The target is a UspA domain-containing protein from Halobacteriales, possibly a single domain of it. Its site combines loops rich in proline and hydrophobic residues with a strand and helical stretches bearing charged side chains.

Target sequence: MSDSPAPKHVLVPTDGSPQSERALDFALTFDDARITLLTVIDPVDIDPLTTGYQSPTGVPGMPGYSEEWYEGVRDDAEALHERLRERANDPDRIEGGEIVFGRSARRICAYVADHDVDHVVMGAHGRTGITRVLLGNTAESVVRRSPVNVTVIR

Starting design, a helical minibinder of 90 residues: SEYRENLERLAETDDEEEKDEVFRELLEELSVEQLKRAAEFKYREKRKIVRKLEGEIDPSDEEDREWLAEFIVKASRYGAMILERLEEAQ

This is the structural model for those sequences.
């Protein structure tokens, strides 16, 4: 404490990838830190054609951005956070989940700036990341731009 | 059905040009009346979602404005394809 400050509030960006789950596991090794989960939904990167949400046009399965799509992607992120909390040995240390829309690295860094986050623990790659590259685009940008220390989990 | 098969192809492809072509094939299976309803739906829902996303950005931030513009272009593409098909079918 007096000689080496331990993290008090750790942000863990999560998208359901194995690396983001390992990032949460690592963050939980900090003894007294509170954990905030953050999922950033980027509709530029999410193809609505793969969600299968119904359209009220009378054409079953017609893909598109809709209010139902918007609520569905939010619900999926909430379900992910719920599953991660249920897995955790100490779920009380995981404050509720935050779900925001935007560009991933920007929203991560904005959350850090707007809240009392003092550390970010995140996966090196997301759900579709190519493992032959050291850092995915989001992780690279967060490391470059974060106002606080970032731990990247492989 | 061919419509269902094309929906499955959309879910399986990662390439945007291939997705566009499969989507065009999917539209060929729709009646003029279905195309009109789909176009109206796409326009209306796009406007609703843009309003929600406007609330997620800092309008003074250039990167946020660029992000929203990218979304609008992407979201408009499918409606434009429906209108193109509707023009051909009439």
């Amino acid at each position: 404490m007096s000689d080496s400050p331990a993290p008090k509030h750790v942000l863990v960006p999560t998208d359901g990838s194995p690396q983001s789950e390992r990032a949460l596991d690592f963050a939980l090794t900090f003894d007294d830190a509170r954990i905030t989960l953050l999922t950033v939904i980027d509709p530029v990167d999410i193809d609505p054609l793969t969600t299968g949400y119904q359209s009220p046009t009378g054409v079953p399965g017609m893909p598109g951005y809709s209010e139902e799509w918007y609520e569905g992607v939010r619900d999926d992120a909430e379900a992910l956070h719920e599953r991660l909390r249920e897995r955790a040995n100490d779920p009380d240390r995981i404050e509720g989940g935050e779900i925001v829309f935007g560009r991933s690295a920007r929203r991560i860094c904005a959350y850090v700036a707007d809240h009392d986050v003092d550390h970010v623990v995140m996966g090196a790659h997301g759900r579709t990341g190519i493992t032959r590259v050291l850092l995915g685009n989001t992780a690279e940008s967060v490391v470059r731009r974060s106002p606080v220390n970032v731990t990247v989990i492989r | 059905s061919e419509y269902r098969e094309n929906l499955e192809r959309l879910a399986e492809t990662d390439d945007e040009e291939e997705k566009d072509e499969v989507f065009r094939e999917l539209l060929e299976e729709l009646s003029v009346e279905q195309l009109k309803r789909a176009a109206e739906f796409k326009y209306r829902e796009k406007r609703k979602i843009v309003r929600k996303l406007e609330g997620e950005i800092d309008p003074s931030d250039e990167e946020d404005r660029e992000w929203l513009a990218e979304f609008i272009v992407k979201a408009s593409r499918y409606g434009a394809m429906i209108l193109e098909r509707l023009e051909e079918a009439q």

All structures and binding outcomes here are computed from modeled complexes, not measured. Each round tests swaps in the binder against the reference, the best design so far, and they carry forward only if the variant becomes the new reference. Residues belong to the binder unless marked as the target's.

Problem 1. In helix 1, L10 rests on target L49, and in helix 2, L27 grazes target M62. Is L10W + L27A predicted to gain affinity?

Solution. No, predicted affinity falls sharply, and the variant has no reliable placement on the target. Added bulk at position 10 or a cavity at 27 could be responsible.

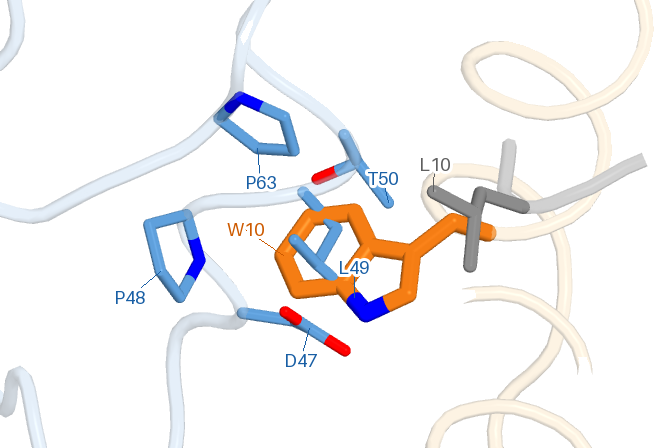
L10W overlaid on the reference pose near target L49 and P63, with the old side chain gray, the new one orange and target residues blue. Here and below, any dashes link polar atoms that lie close in one sampled model; the discussion ignores those that don't recur across predictions.

Problem 2. Y3 in helix 1 touches target V59, while K74 in helix 4 lies against target V44 and hydrogen-bonds to its backbone. Would Y3L + K74Y improve our hit in the model?

Solution. No, it is a large predicted setback, with no dependable pose. Tyrosine may be unable to reproduce lysine's flexible reach to the backbone, though the lost ring at position 3 could also matter.

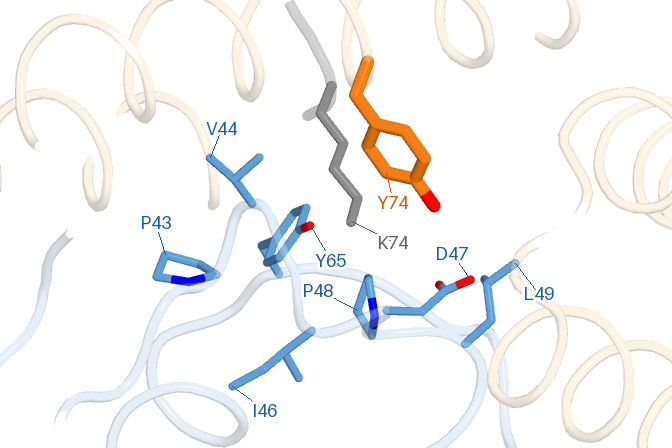
K74Y overlaid on the reference pose near target V44 and I46.

Problem 3. E45 in helix 3 touches target S66 and hydrogen-bonds to the backbone of target E67, despite their like charges. D64 in helix 4 forms salt bridges with target R106 and R107. Is E45K + D64R predicted to be affinity-enhancing, affinity-reducing or neutral?

Solution. Strongly affinity-reducing in the model, which leaves the pose uncertain. R64 would face positive arginines, and K45 cannot accept a backbone hydrogen bond, so either reversal could hurt.

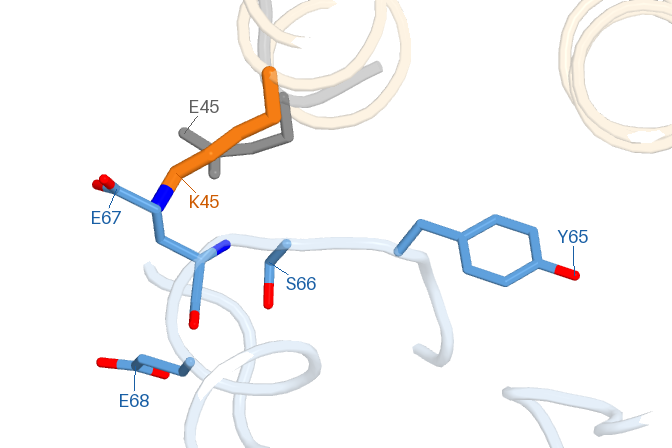
E45K overlaid on the reference pose near target S66 and E67.

Problem 4. L7 in helix 1 sits against target G61, and the loop residue D61 forms a salt bridge with target R106. Is L7W + D61Q an expected gain in affinity?

Solution. No, it reduces predicted affinity. W7 spreads across target G61, M62 and P63, but Q61 makes no lasting contact, and E45 loses its backbone hydrogen bond. The extra surface apparently fails to repay the lost polar interactions.

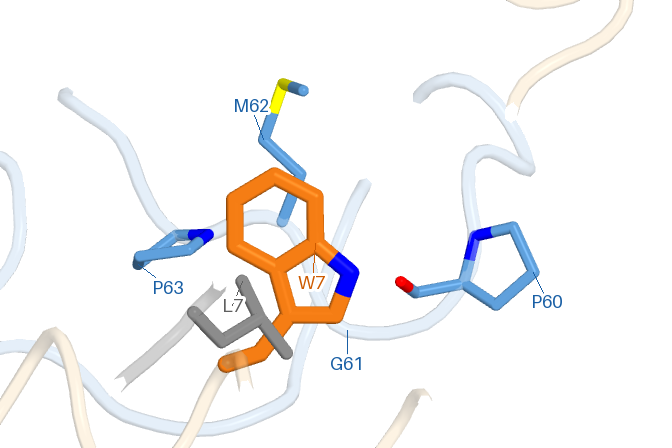
L7W beside target G61, M62 and P63.

Problem 5. L10 touches target L49. E56 in helix 3 lies against target F101 and uses its backbone to hydrogen-bond with target R107. Would L10Q + E56W be a computed improvement on the reference?

Solution. No, it is a major computed setback, and no convincing complex emerges. Glutamine may suit the leucine contact poorly, or tryptophan may crowd target F101.

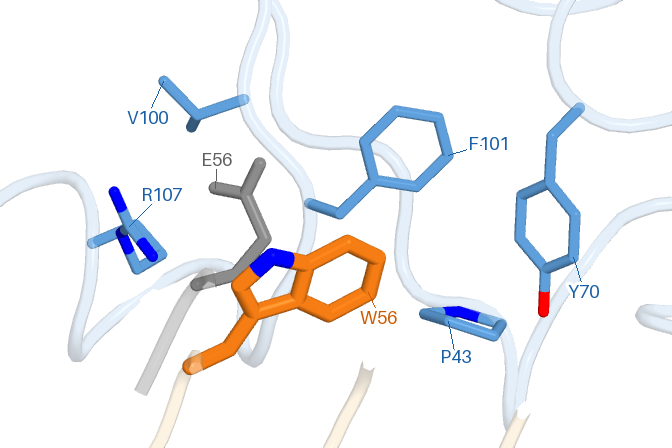
E56W near target Y70, F101 and R107.

Problem 6. L27 brushes target M62, and Y78 in helix 4 leans on target L49. Does the model class L27F + Y78F as enhancing, reducing or neutral?

Solution. Predicted affinity is greatly reduced, with no trustworthy pose. The contacts do not explain this. Since both L27A and L27F appear in poor variants, leucine may support the binder's fold, but neither swap is isolated.

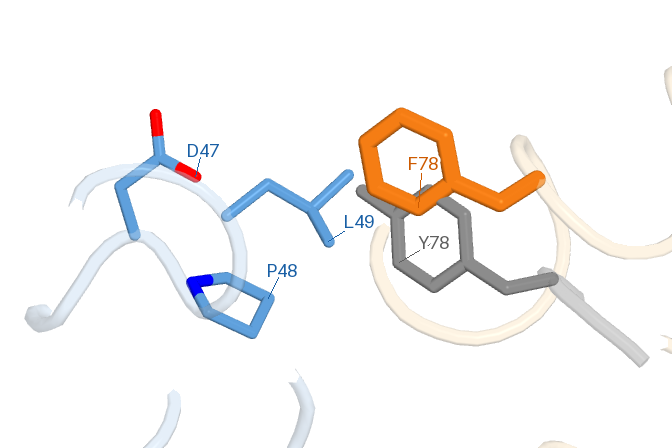
Y78F near target P48 and L49.

Problem 7. L53 in helix 3 nestles against target P43 and F101. E63 in helix 4 touches target R106 and pairs with target R145. Does L53R + E63P raise predicted affinity?

Solution. No, predicted affinity drops steeply, and the placement is unresolved. Arginine would bring charge into a hydrophobic patch, while proline removes an acid and constrains the backbone near the helix's start.

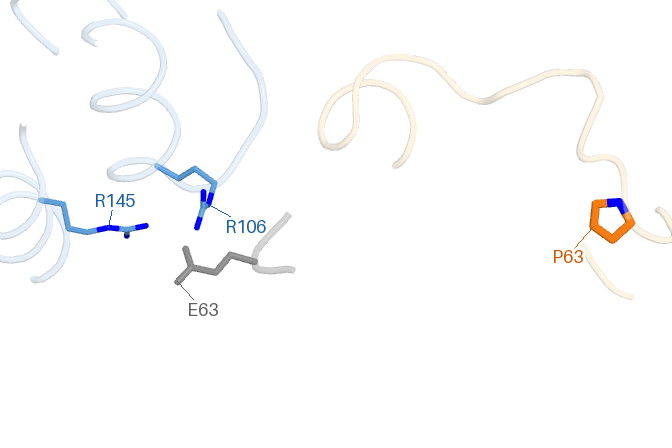
E63P overlaid on the reference pose near target R106 and R145.

Problem 8. L26 in helix 2 has no persistent target contact, while D64 pairs with target R106 and R107. Is L26F + D64V expected to improve our hit?

Solution. No, a large setback is expected, again without a credible pose. Both replacements of D64 remove its negative charge, suggesting that the arginines favor an acid here, although F26 could also disturb the fold.

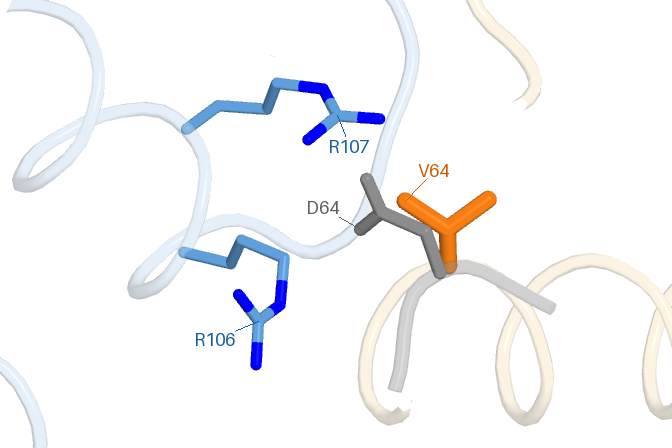
D64V overlaid on the reference pose near target R106 and R107.

Problem 9. In helix 3, F41 covers target S55, P56, T57 and S66, and K42 hydrogen-bonds to the backbone of target P63. How does F41Y + K42Q classify for predicted affinity?

Solution. Affinity-enhancing in the model, so it becomes the reference. Y41 retains target P56, T57 and S66, and Q42 keeps the backbone bond without a charge. A11 now meets target L49 as Y78 leaves it. These modest shifts do not clearly explain the gain.

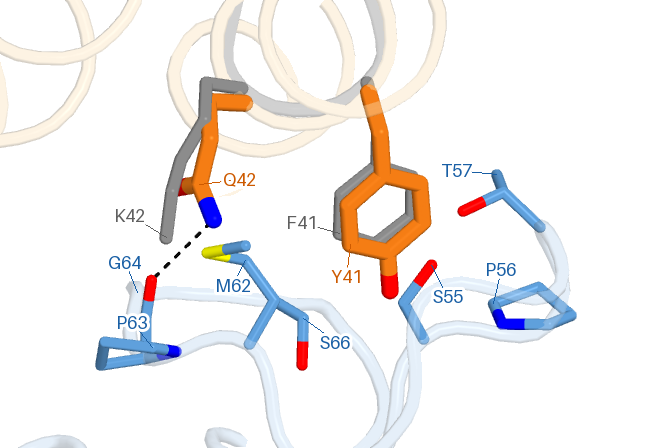
F41Y + K42Q near target P56, T57, P63 and S66.

Problem 10. K48 and K52 in helix 3 both form salt bridges with target E67, and K52 also lies along target Y70. Is K48R + K52M a predicted affinity gain?

Solution. No, modeled affinity decreases. R48 preserves its bridge, but M52 touches only target Y70. Methionine can mimic lysine's hydrocarbon stem but not its charged tip, a plausible source of the loss.

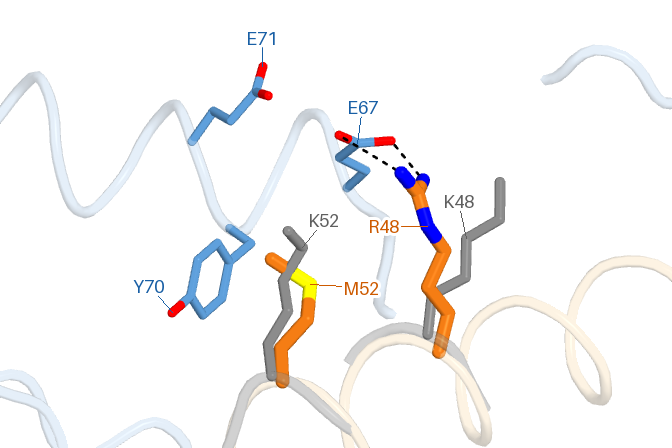
K48R + K52M beside target E67 and Y70.

Problem 11. E56 touches target F101 and hydrogen-bonds with target Y70 and R107. E63 lies against target R106 and pairs with target R145. Would E56K + E63Q advance the predicted hit?

Solution. No, it is a lateral change in the model. K56 sits against the like-charged target R107, and K48 loses its salt bridge. However, Q63 hydrogen-bonds to target R103 and S141, while I49 and K52 reach target F101. These trades may cancel, and neither original acid seems essential.

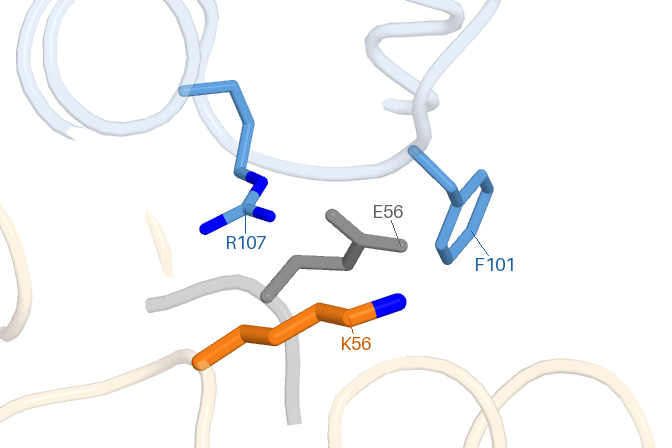
E56K near target F101 and R107, with the old binder overlaid on the new pose.

Problem 12. Y41 contacts target P56, T57 and S66, and Q42 hydrogen-bonds to the backbone of target P63. Is Y41V + Q42N computed to enhance affinity, reduce it or leave it unchanged?

Solution. It is predicted to enhance affinity and becomes the reference. V41 keeps target P56 and T57, while N42 has no stable partner. Elsewhere, Y3, K19 and F23 gain contact with target V59, D47 and L49, respectively. The shorter side chains may let the target's loops settle differently, though the cause is unclear.

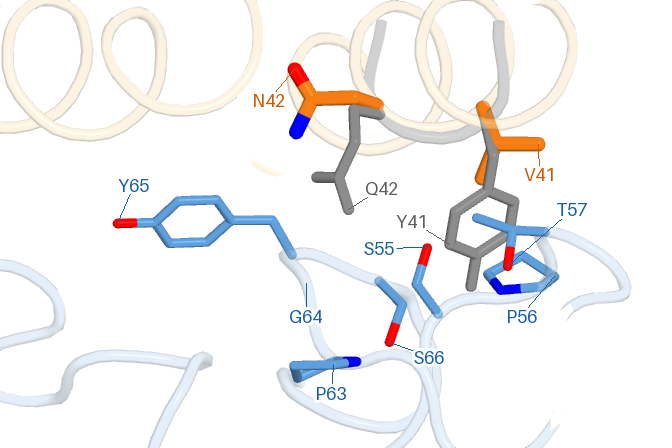
Y41V + Q42N near target P56, T57 and P63.

Problem 13. R37 in helix 3 rests against target T57, and A75 in helix 4 against target Y65. Does R37E + A75S gain affinity in the prediction?

Solution. No, predicted affinity declines. E37 only skims target T57 and G58, while S75 stays on target Y65. The shorter glutamate probably covers the loop less well, and serine's hydroxyl may be less suited to the ring than alanine's methyl.

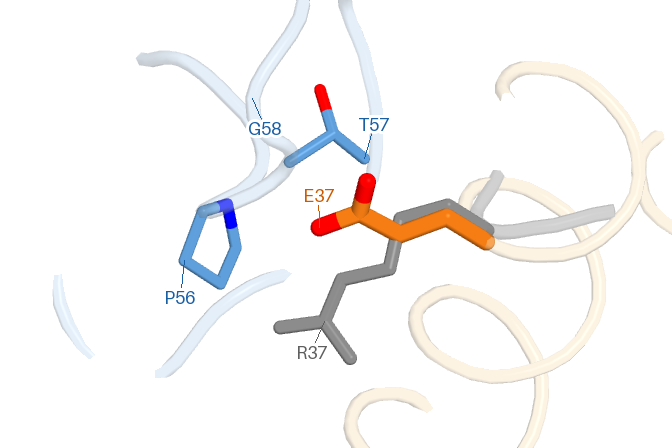
R37E beside target T57 and G58.

Problem 14. R37 touches target T57. E70 in helix 4 contacts target V44 and forms a salt bridge with target R103. Would replacing the reference with R37K + E70Q be a modeled improvement?

Solution. No, it is a modeled setback. K37 stays on target T57, but Q70 leaves target V44 and offers target R103 only a hydrogen bond. Losing the charge pair is a likely cost, though arginine may also matter at 37, where both replacements accompany losses.

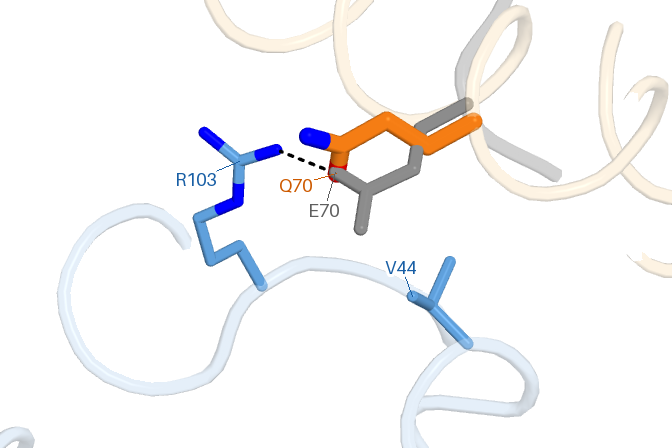
E70Q beside target V44 and R103.

Problem 15. F23 in helix 2 meets target L49 and M62, while F71 in helix 4 meets target P43 and Y65. Which predicted class fits F23W + F71L: enhancing, reducing or neutral?

Solution. Strongly affinity-reducing, by prediction. Both positions keep their partners, but L30 and A38 lose target M62. W23 may displace that loop, or L71 may fill the space between proline and tyrosine less fully than a ring.

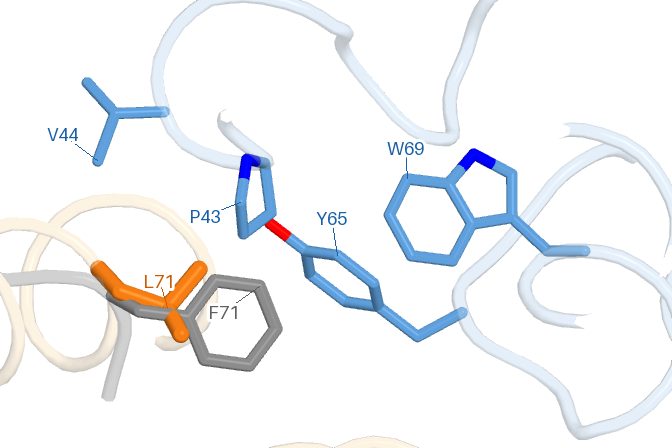
F71L among target P43, V44, Y65 and W69.

Problem 16. K52 pairs with target E67 and lies along target Y70, and F71 touches target P43 and Y65. Is K52S + F71L expected to increase affinity?

Solution. No, expected affinity falls substantially. S52 makes no sustained contact, L71 trades target Y65 for target V44, and E45 loses its backbone bond. Together with earlier rounds, this suggests that lysine's charge and phenylalanine's ring both matter, although neither is tested alone.

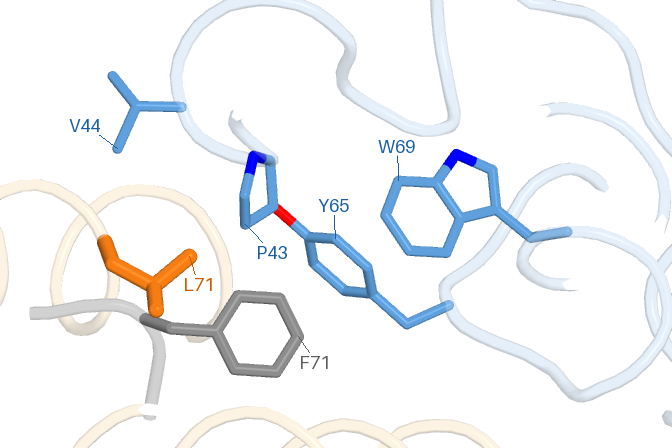
F71L near target P43, V44 and Y65.

Problem 17. L10 rests on target L49, and V41 on target P56 and T57. Would L10W + V41Y give a better predicted hit?

Solution. Yes, it is a predicted improvement and the new reference. W10 spans target D47, P48, L49 and P63, while Y41 now meets target Y53. L7 gains target L49 and P63, and Y3 hydrogen-bonds to the backbone of target G61. Tryptophan's broad face plausibly suits these prolines, though the swaps share the credit. Its poor showing in round 1 may reflect L27A or the different residues then at 41 and 42.

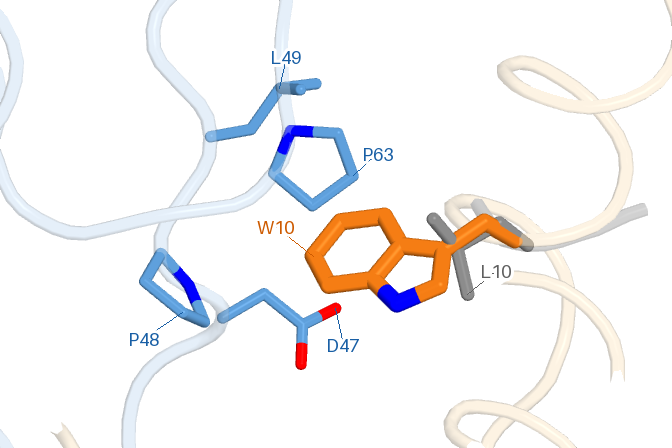
L10W beside target D47, P48, L49 and P63.

Problem 18. In helix 3, N42 grazes target G64 and K46 grazes target Y65. Is N42Q + K46A enhancing, reducing or neutral in the model?

Solution. It strongly reduces predicted affinity. Q42 regains the hydrogen bond to the backbone of target P63, and A46 has no regular contact. The contacts leave the drop unexplained. Because Q42 appears in an earlier gain, losing K46 is a suspect, but glutamine could also fit this reference less well.

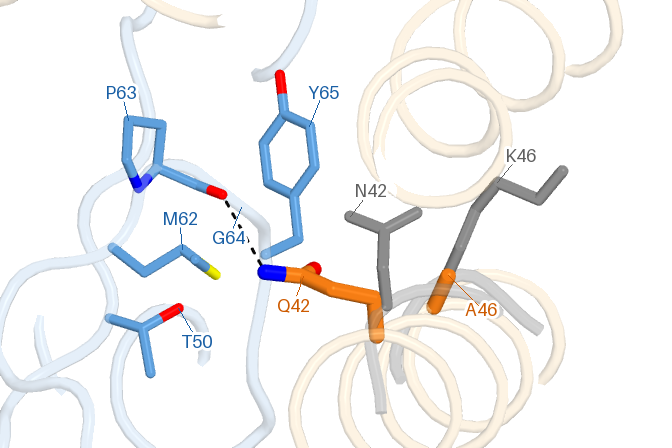
N42Q + K46A near target P63, G64 and Y65.

The best design overall comes from round 17. It differs from the start by L10W + F41Y + K42N and is predicted to bind far better, with a confidently modeled interface.

Final sequence: SEYRENLERWAETDDEEEKDEVFRELLEELSVEQLKRAAEYNYREKRKIVRKLEGEIDPSDEEDREWLAEFIVKASRYGAMILERLEEAQ

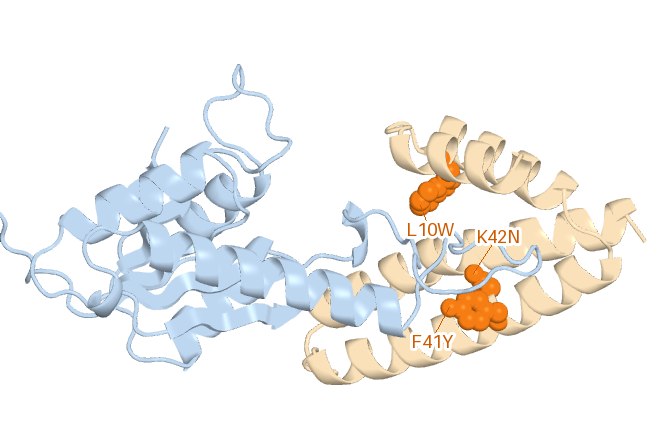
The whole final complex, with the target pale blue, the binder pale orange and side chains that differ from the start as orange spheres.

The predictions favor broad hydrophobic coverage of the target's loops. W10 and L7 cover target L49 and P63, with F23, L26 and Y78 also gathering around that proline. Further along, L53 meets target F101, W67 spans target P43 and F101 while hydrogen-bonding to target D42, and F71 and A75 lie against target Y65. Position 41 accommodates tyrosine or valine depending on context, and position 42 needs no direct hydrogen bond.

Around this surface, the predictions favor complementary charges: acids at 61, 64 and 70 for target R106 and R103, and bases at 19, 48 and 52 for target D47 and E67. E45 and K74 supply hydrogen bonds to the target's backbone, while the acids at 56 and 63 appear more negotiable.

Since every swap comes paired, the cautions are inferences. The predictions argue against removing the charges at 52, 61, 64 and 70, shrinking F71, putting charge at 53 or proline at 63, and casually replacing lightly contacting residues such as L27, R37 and K46.